Reading a nanobody's grip on acyl carrier protein, one mutation at a time

The surface covered here is a helix and the loop that follows it, on acyl carrier protein from Pseudomonadota, the small protein that carries growing fatty acid chains. The helix offers a greasy strip edged by a lysine and a glutamate. The loop is rich in acidic residues, with a phenylalanine among them, and the patch ends at a proline in the next helix. The binder is a nanobody, a single antibody domain that makes most of its contacts through three loops, CDR1, CDR2 and CDR3.

Structures and outcomes alike are computed: each effect is read from interface scores, and none has been measured in the laboratory.

Target sequence: MNASDLDKVRGFVAGMLRDHDDHGAFSDSESLIKVGRLDSLSVVKLVTFLEGDFAVDFGEVEFDPQRLDSVNGIAAVIEEYRALH
Starting nanobody sequence: QVQLVESGGGLVQPGGSLRLSCAASRSISEFKMMGWYRQAPGKERESVASHIGPGLKSYADSVKGRFTISRDNAKNTVYLQMNSLKPEDTAVYYCTTYRLERDERSWGQGTQVTVSS

Modelled complex:
Amino acid sequence: MNASDLDKVRGFVAGMLRDHDDHGAFSDSESLIKVGRLDSLSVVKLVTFLEGDFAVDFGEVEFDPQRLDSVNGIAAVIEEYRALH
Amino acid sequence: QVQLVESGGGLVQPGGSLRLSCAASRSISEFKMMGWYRQAPGKERESVASHIGPGLKSYADSVKGRFTISRDNAKNTVYLQMNSLKPEDTAVYYCTTYRLERDERSWGQGTQVTVSS
């Protein structure tokens, strides 16, 4: 994933955290959902973001939301689904 | 506004099955997410199963392989098939929906599921 795409992911995550009144810094590897900084509705918003901004097509699948628990996890999901096109 | 009506709860023995239904007052196509949460006494409400977009499904680890979420678009209804029920599944089960363009989460009244001998 190039630096511009990673900055989009970081920006989106930062925006969601601010919507939760969380202004704390975060690293790319840091847990966001498991530790309670983001909630289960944040997963729906992340899925929507991936579909819109990165053209991710999840299809008819069972998905583990813990895969979206960090910037690095989100980036890995994007790269996996991009490789199918 | 969205109205959600749950049904199908009740008392069942361990190992039994129930099917919960949630009828929505709007077309299923309007919802980015439809799903089921549960709340046991003294515990926080937790996600059980979700249907996100046209086909993405997710389940809590504690119910995976036992519960199945599905929907009937013609009836605007989402279902939770609960098999191999355990006493720890005892809770009030809530239907929830999310409308993306309105940023609107809606909740049903809840239906009690009790798993006991």

Residues are counted sequentially along each chain as shown, not by an antibody numbering scheme.

In the starting model, CDR1 places Lys32 and Met33 over the target helix, where Lys32 forms a salt bridge with target Glu51 and Met33 rests against target Val44. CDR2 runs along the acidic loop. Its Gly55 and Lys57 form backbone-to-backbone hydrogen bonds there, Leu56 reaches target Val47, Phe58 and Phe63, and Ser58 touches target Pro65. CDR3 returns to the helix, with Tyr98 against target Leu41 and Val44, Leu100 against target Thr48, Asp103 in a salt bridge with target Lys45, and Arg105 beside target Leu41.

Each variant below is built on the reference, meaning the best design so far. A variant that scores better becomes the new reference; otherwise the reference stays as it was.

Variant 1. Lys57Thr + Arg99Asp changes one residue in CDR2 and one in CDR3. The predicted effect is negative, and the reference stays. In the reference, Lys57 pairs through its backbone with target Val61 and Phe63, while Arg99 has no lasting contact with the target. The model cannot place either new residue reliably, so the contacts do not say which mutation matters more. One possible factor is charge: both mutations make the binder less positive beside a strongly acidic loop.

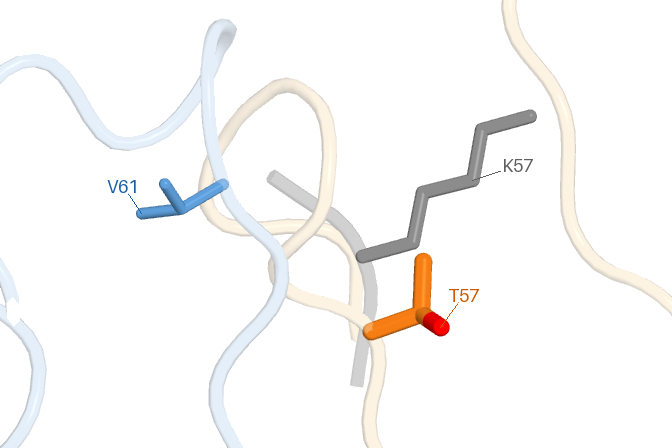
Lys57Thr in close-up, with the old side chain in gray, the new one in orange and target Val61 in blue. These views use one predicted model apiece and draw its polar contacts as dashes; the text goes by what most predictions agree on, which may be fewer bonds.

Variant 2. Tyr98Glu + Asp103Gly alters two CDR3 residues that face the target helix. This variant is inferior by a wide margin in the score and is not carried forward. Before the change, Tyr98 lies against target Leu41 and Val44, and Asp103 forms a salt bridge with target Lys45. Afterwards neither position has a dependable pose. The likely problem is that a charged glutamate suits a greasy surface poorly, while glycine has no side chain with which to answer the lysine. The two effects cannot be separated here.

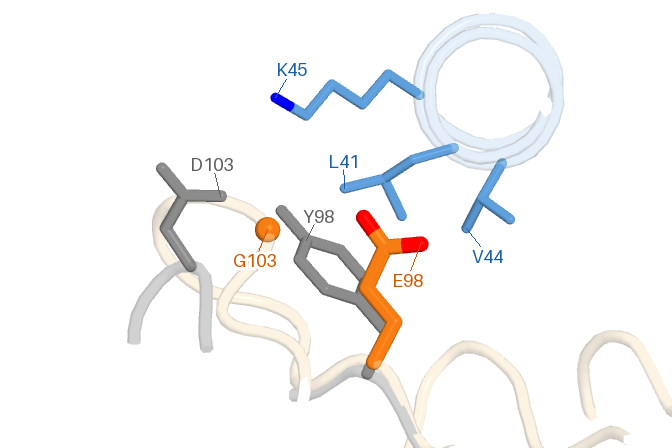
Tyr98Glu and Asp103Gly, with the variant laid onto the earlier design's pose, near target Leu41, Val44 and Lys45.

Variant 3. Glu30Ser + Ser58Met pairs a CDR1 mutation with one in CDR2. It is expected to help, and it becomes the new reference. Residue 30 has no steady target contact before or after. At position 58, serine touches only target Pro65, whereas methionine also reaches target Val43 and Phe63. Lys32 loses its contact with target Val44 along the way. The larger, greasier side chain at 58 plausibly contributes to the gain, though the loss of a negative charge at 30 may matter too.

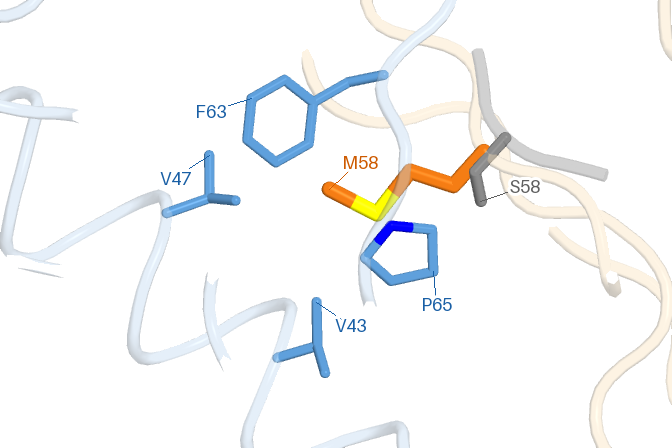
Ser58Met in close-up, with target Val43, Val47, Phe63 and Pro65.

Variant 4. Arg105Gln is a single mutation in CDR3. Predicted affinity is higher, and the reference now carries Gln105. Both the arginine and the glutamine lie against target Leu41, so the listed contacts do not explain the improvement. What does change is that a positive charge gives way to a neutral, polar side chain, which may sit more comfortably beside a leucine.

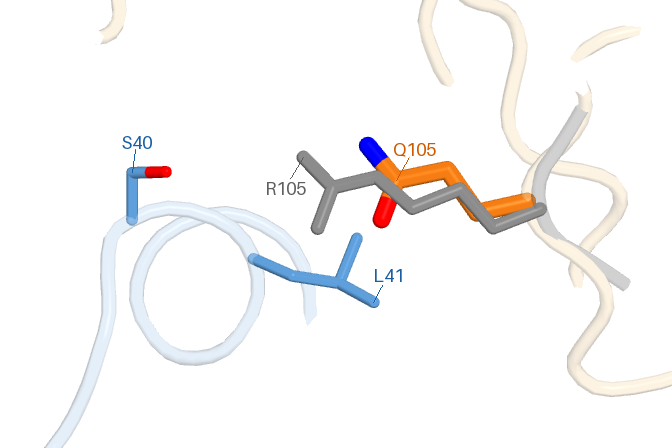
Arg105Gln in close-up, with target Ser40 and Leu41.

Variant 5. Lys57Asp returns to CDR2, this time on its own. It is predicted to be strongly damaging, so Lys57 stays. The backbone bonds to target Val61 and Phe63 vanish, leaving only a slight touch on Phe63. Neighboring Gly55 loses its own backbone bond to Val61, and Tyr59 loses its contact with target Glu62. One strain does ease, as binder Asp61 no longer sits close to target Asp64, which has the same charge. The probable reason for the poor score is repulsion between the new aspartate and the acidic loop.

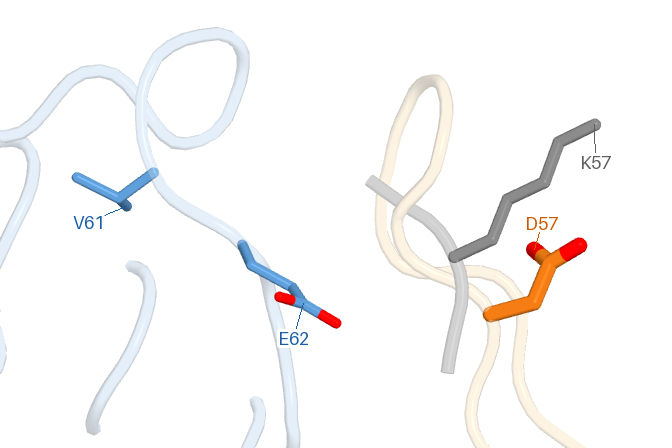
Lys57Asp in close-up, with target Val61 and Glu62.

Variant 6. Met58Arg + Gln105Met changes one residue at the CDR2 edge and one in CDR3. The predicted effect is large and negative, and the reference does not move. Arg58 keeps contact with target Val43 and Pro65 but gives up Phe63, while Met105 still lies against target Leu41. Elsewhere, Gly55 and Lys57 lose their backbone bonds to the acidic loop. A charged arginine may fit less well than methionine among greasy neighbors, but with two mutations made together the blame stays shared.

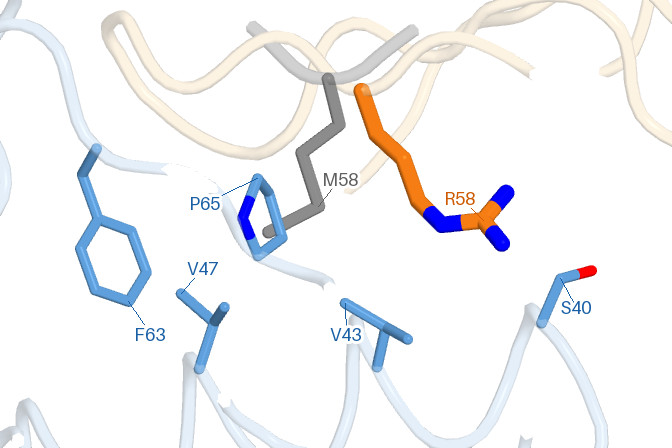
Met58Arg in close-up, with target Ser40, Val43, Val47, Phe63 and Pro65.

Variant 7. Gly55Ala + Tyr98Gly removes the CDR2 glycine and the CDR3 tyrosine together. By the score it is far inferior, and both original residues are kept. In the reference, Gly55 bonds through its backbone to target Val61, and Tyr98 now covers target Leu41, Val44 and Lys45. The model settles on no trustworthy position for either replacement. Glycine at 98 has no side chain to cover the helix, which probably accounts for part of the loss.

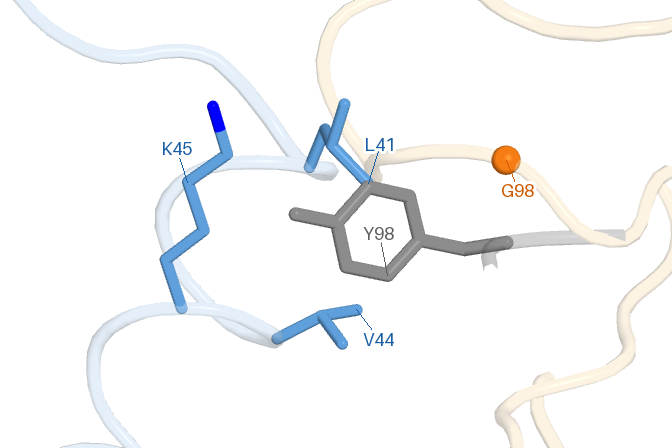
Tyr98Gly, with the variant laid onto the earlier design's pose, near target Leu41, Val44 and Lys45.

Variant 8. Phe31Tyr + Lys32Tyr puts two tyrosines side by side in CDR1. The variant is expected to hurt, and the reference is retained. Position 31 has no steady target contact with either residue. Lys32, by contrast, begins with a salt bridge to target Glu51 and a contact with target Thr48, and Tyr32 holds neither. Losing the positive charge opposite Glu51 is the likeliest cause, since tyrosine cannot replace that salt bridge.

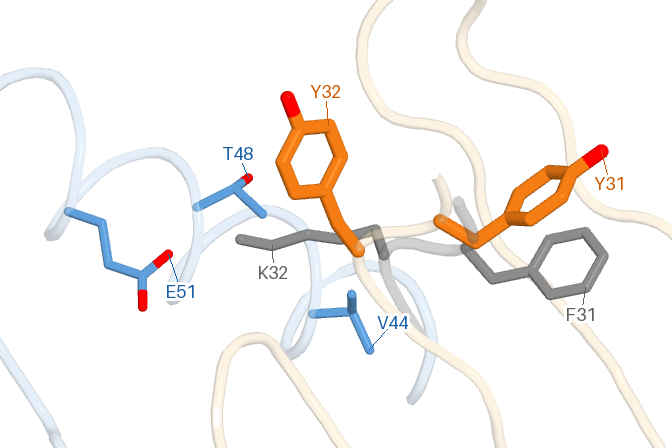
Phe31Tyr and Lys32Tyr in close-up, with target Val44, Thr48 and Glu51.

Variant 9. Met33Arg + Leu100Glu introduces a charge in CDR1 and another in CDR3. Predicted affinity is much lower, and the reference stands. Met33 had been resting on target Val44 and Leu100 on target Thr48, and neither replacement is placed with confidence. Swapping two greasy side chains for charged ones probably weakens the fit to this part of the helix, though the test does not show which swap costs more.

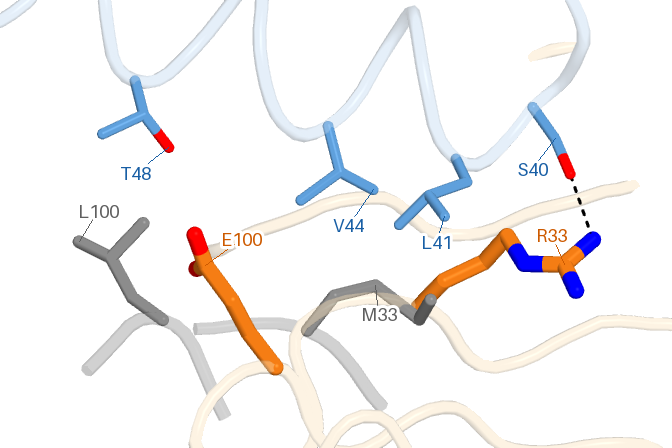
Met33Arg and Leu100Glu in close-up, with target Ser40, Leu41, Val44 and Thr48.

Variant 10. Tyr98Met tests the CDR3 tyrosine position alone. It is predicted to be severely damaging, so Tyr98 remains. Surprisingly, methionine touches the same target residues, Leu41, Val44 and Lys45, which means the contacts by themselves do not account for the drop. Methionine is greasy and fairly large, but it lacks both the aromatic ring and the hydroxyl of tyrosine, and the score may reflect that difference.

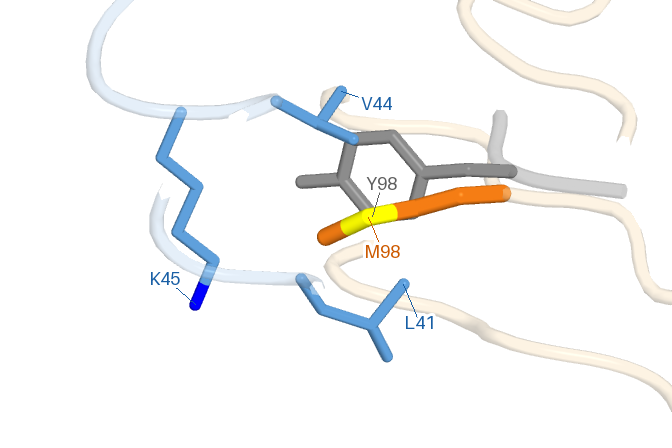
Tyr98Met in close-up, with target Leu41, Val44 and Lys45.

Variant 11. Gly55Asp + Tyr98Phe combines a new charge in CDR2 with the loss of one hydroxyl in CDR3. The variant is inferior by the score, and it is set aside. Asp55 loses the backbone bond to target Val61 and only grazes Val61 and Glu60. Phe98 keeps target Leu41 and Lys45 but not Val44. Placing an aspartate near target Glu60 is likely to be unfavorable, because like charges repel, yet the share due to Phe98 remains unknown.

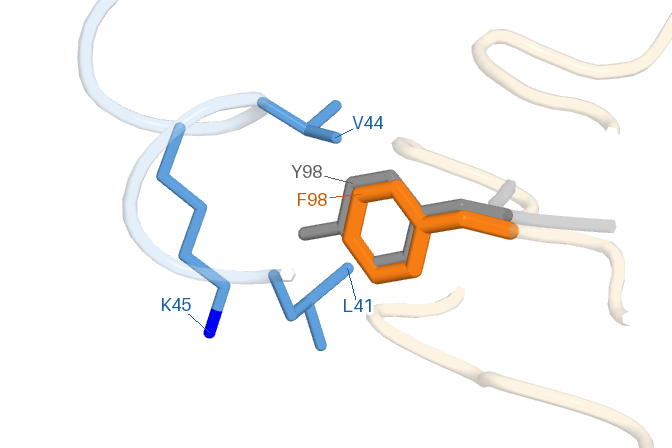
Tyr98Phe in close-up, with target Leu41, Val44 and Lys45.

Variant 12. Met33Phe + Gly55Ala enlarges one side chain in CDR1 and adds a single methyl group in CDR2. A large loss is predicted, and the reference is unchanged. Phe33 still rests on target Val44. Ala55, however, loses the backbone bond to target Val61 and makes only a faint contact with Glu62. Lys57 also loses its backbone bonds, and Met58 lets go of target Phe63. The disruption lies mostly in CDR2, which suggests that there is little room for extra bulk at 55, although Phe33 cannot be cleared.

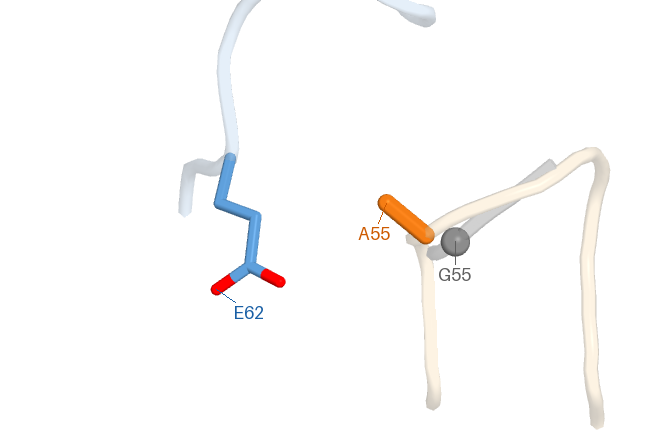
Gly55Ala, with the old binder laid onto the new pose, near target Glu62.

Variant 13. Tyr59Leu is a lone mutation at the end of CDR2. It is predicted to be tolerated, with the score essentially unchanged, so the reference keeps Tyr59. Both side chains lie against target Glu62. The aromatic ring and hydroxyl therefore seem to add little at this position.

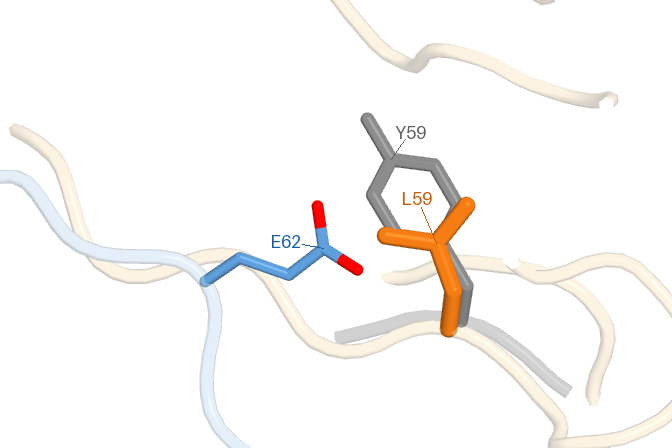
Tyr59Leu in close-up, with target Glu62.

Variant 14. Tyr98Lys + Gln105Val changes two CDR3 residues that both touch target Leu41. The predicted effect is strongly negative, and neither mutation is kept. The reference contacts, Tyr98 with Leu41, Val44 and Lys45, and Gln105 with Leu41, give way to positions the model cannot fix. A lysine at 98 would bring a positive charge toward target Lys45, a plausible source of trouble. The part played by Val105 is not isolated.

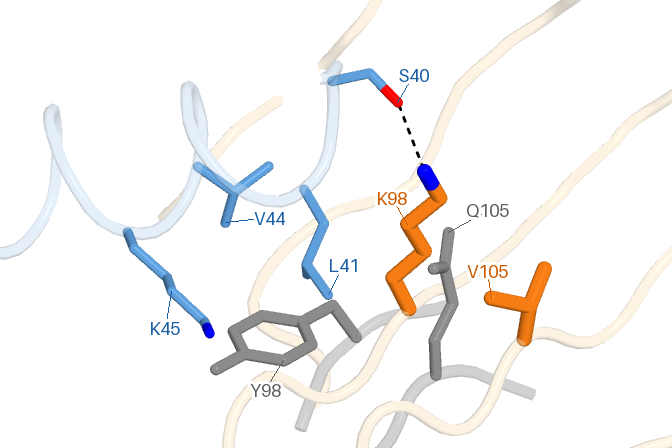
Tyr98Lys and Gln105Val in close-up, with target Ser40, Leu41, Val44 and Lys45.

Variant 15. Gly55Leu + Tyr98His puts a bulky side chain in CDR2 and a smaller, more polar ring in CDR3. It is far worse by the score, and the reference holds. Gly55 had its backbone bond to target Val61, and Tyr98 its broad contact with the helix; no reliable pose emerges for either new residue. Leucine's bulk at 55 is one likely cause, and histidine's weaker greasy character may be another.

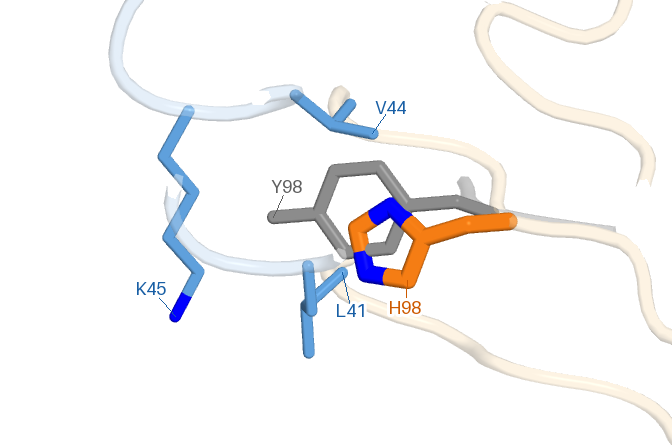
Tyr98His in close-up, with target Leu41, Val44 and Lys45.

Variant 16. Pro54Arg + Met58Val makes two changes within CDR2. The pair is predicted to be advantageous and becomes the new reference. Pro54 had only brushed target Glu60, whereas Arg54 forms a salt bridge with target Asp57. Val58 is smaller than methionine and keeps target Pro65 while giving up Val43 and Phe63. The new salt bridge is the more obvious source of the gain, but the two mutations were not tested apart.

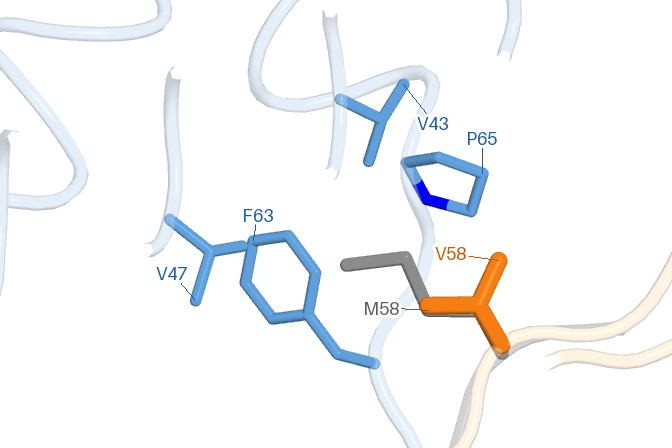
Met58Val in close-up, with target Val43, Val47, Phe63 and Pro65.

Variant 17. Met33Tyr + Tyr98Phe adds a hydroxyl-bearing ring in CDR1 and removes a hydroxyl in CDR3. This is expected to hurt badly, and the reference is kept. Tyr33 still touches target Val44, and Phe98 keeps Leu41 and Lys45 but loses Val44. Arg54 gains contact with target Glu51, including a bond from its backbone, and Leu100 gains target Lys45. Against that, the salt bridges from Lys32 to Glu51 and from framework residue Lys64 to target Asp64 both disappear, while the closeness of like-charged Asp61 and Asp64 is relieved. The lost salt bridges may outweigh the gains.

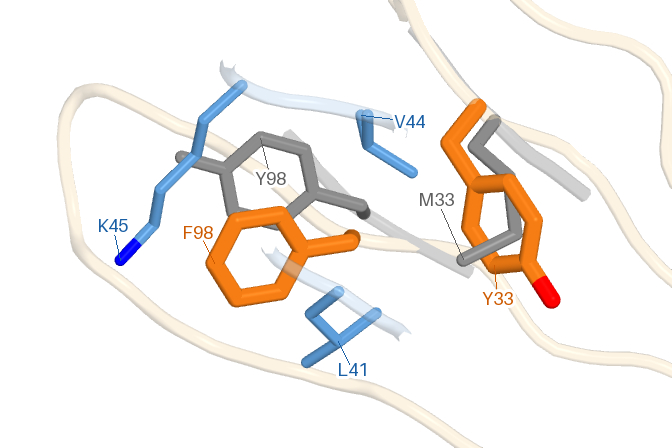
Met33Tyr and Tyr98Phe in close-up, with target Leu41, Val44 and Lys45.

Variant 18. Gly55Leu + Asp103Leu places leucine in both CDR2 and CDR3. Predicted affinity is far lower, and the reference survives intact. The starting contacts are Gly55's backbone bond to target Val61 and Asp103's salt bridge with target Lys45, and neither leucine is confidently placed. Leucine carries no charge to pair with Lys45, which offers one likely reason, alongside its bulk at 55.

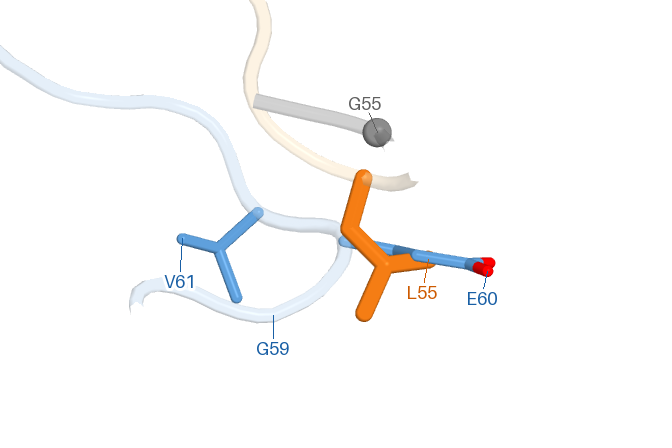
Gly55Leu, with the variant laid onto the earlier design's pose, near target Gly59, Glu60 and Val61.

Variant 19. Lys57Val + Tyr98Gln changes the CDR2 lysine and the CDR3 tyrosine at once. The variant is much inferior by the score, and the reference remains in place. Lys57 had its backbone bonds to target Val61 and Phe63, and Tyr98 its contact with Leu41, Val44 and Lys45. Neither Val57 nor Gln98 has a dependable pose. Glutamine lacks an aromatic ring to lay against the helix, a probable handicap, but the cost of Val57 cannot be read separately.

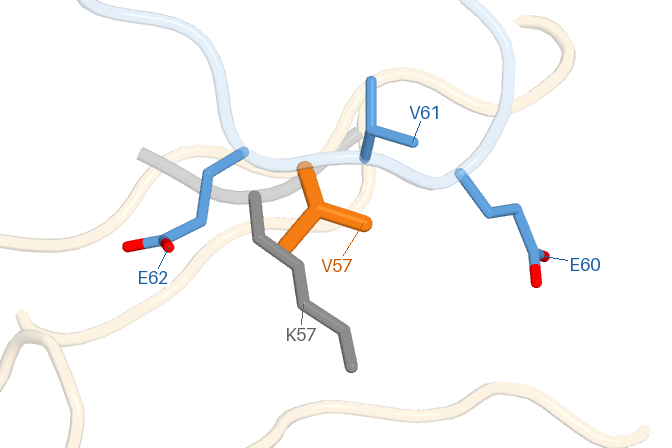
Lys57Val in close-up, with target Glu60, Val61 and Glu62.

The best design overall is therefore the reference set by variant 16. It differs from the start by Glu30Ser, Pro54Arg, Ser58Val and Arg105Gln, and its predicted improvement over the starting design is large.

Final nanobody sequence: QVQLVESGGGLVQPGGSLRLSCAASRSISSFKMMGWYRQAPGKERESVASHIGRGLKVYADSVKGRFTISRDNAKNTVYLQMNSLKPEDTAVYYCTTYRLERDEQSWGQGTQVTVSS

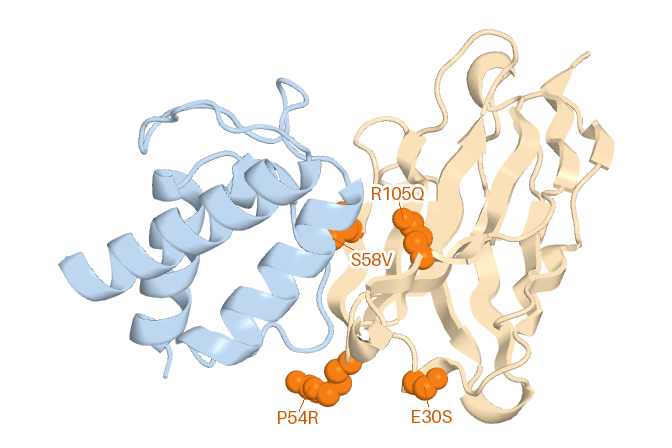
The whole final complex, with the target in pale blue, the binder in pale orange and the side chains that differ from the start as orange spheres.

What this target wants from a binder, as far as the predictions go, is a greasy, aromatic center with well-placed charges around it. Position 98 is the clearest case. Tyrosine is favored over the helix at target Leu41, Val44 and Lys45; methionine alone is predicted to cost a great deal, and every other replacement scored worse in company with a second mutation. Nearby, the predictions favor keeping greasy Met33 and Leu100, though their replacements were only tried in pairs.

Charge should answer charge. The models favor Lys32 opposite target Glu51, Asp103 opposite target Lys45 and, more tentatively, Arg54 opposite target Asp57. Along the acidic loop, an added negative charge looks unwise: Lys57Asp alone is predicted to be very harmful, and Gly55Asp belongs to a losing pair.

Position 55 appears to want glycine, since alanine, aspartate and leucine all appear only in variants that score worse, though always beside another mutation. Position 58 seems to accept an uncharged, greasy side chain such as methionine or valine, while arginine appears only in a losing pair. At 105, neutral glutamine is favored over arginine on its own evidence, and methionine and valine have no support so far. Position 59 is more forgiving, with tyrosine and leucine predicted to be about equal.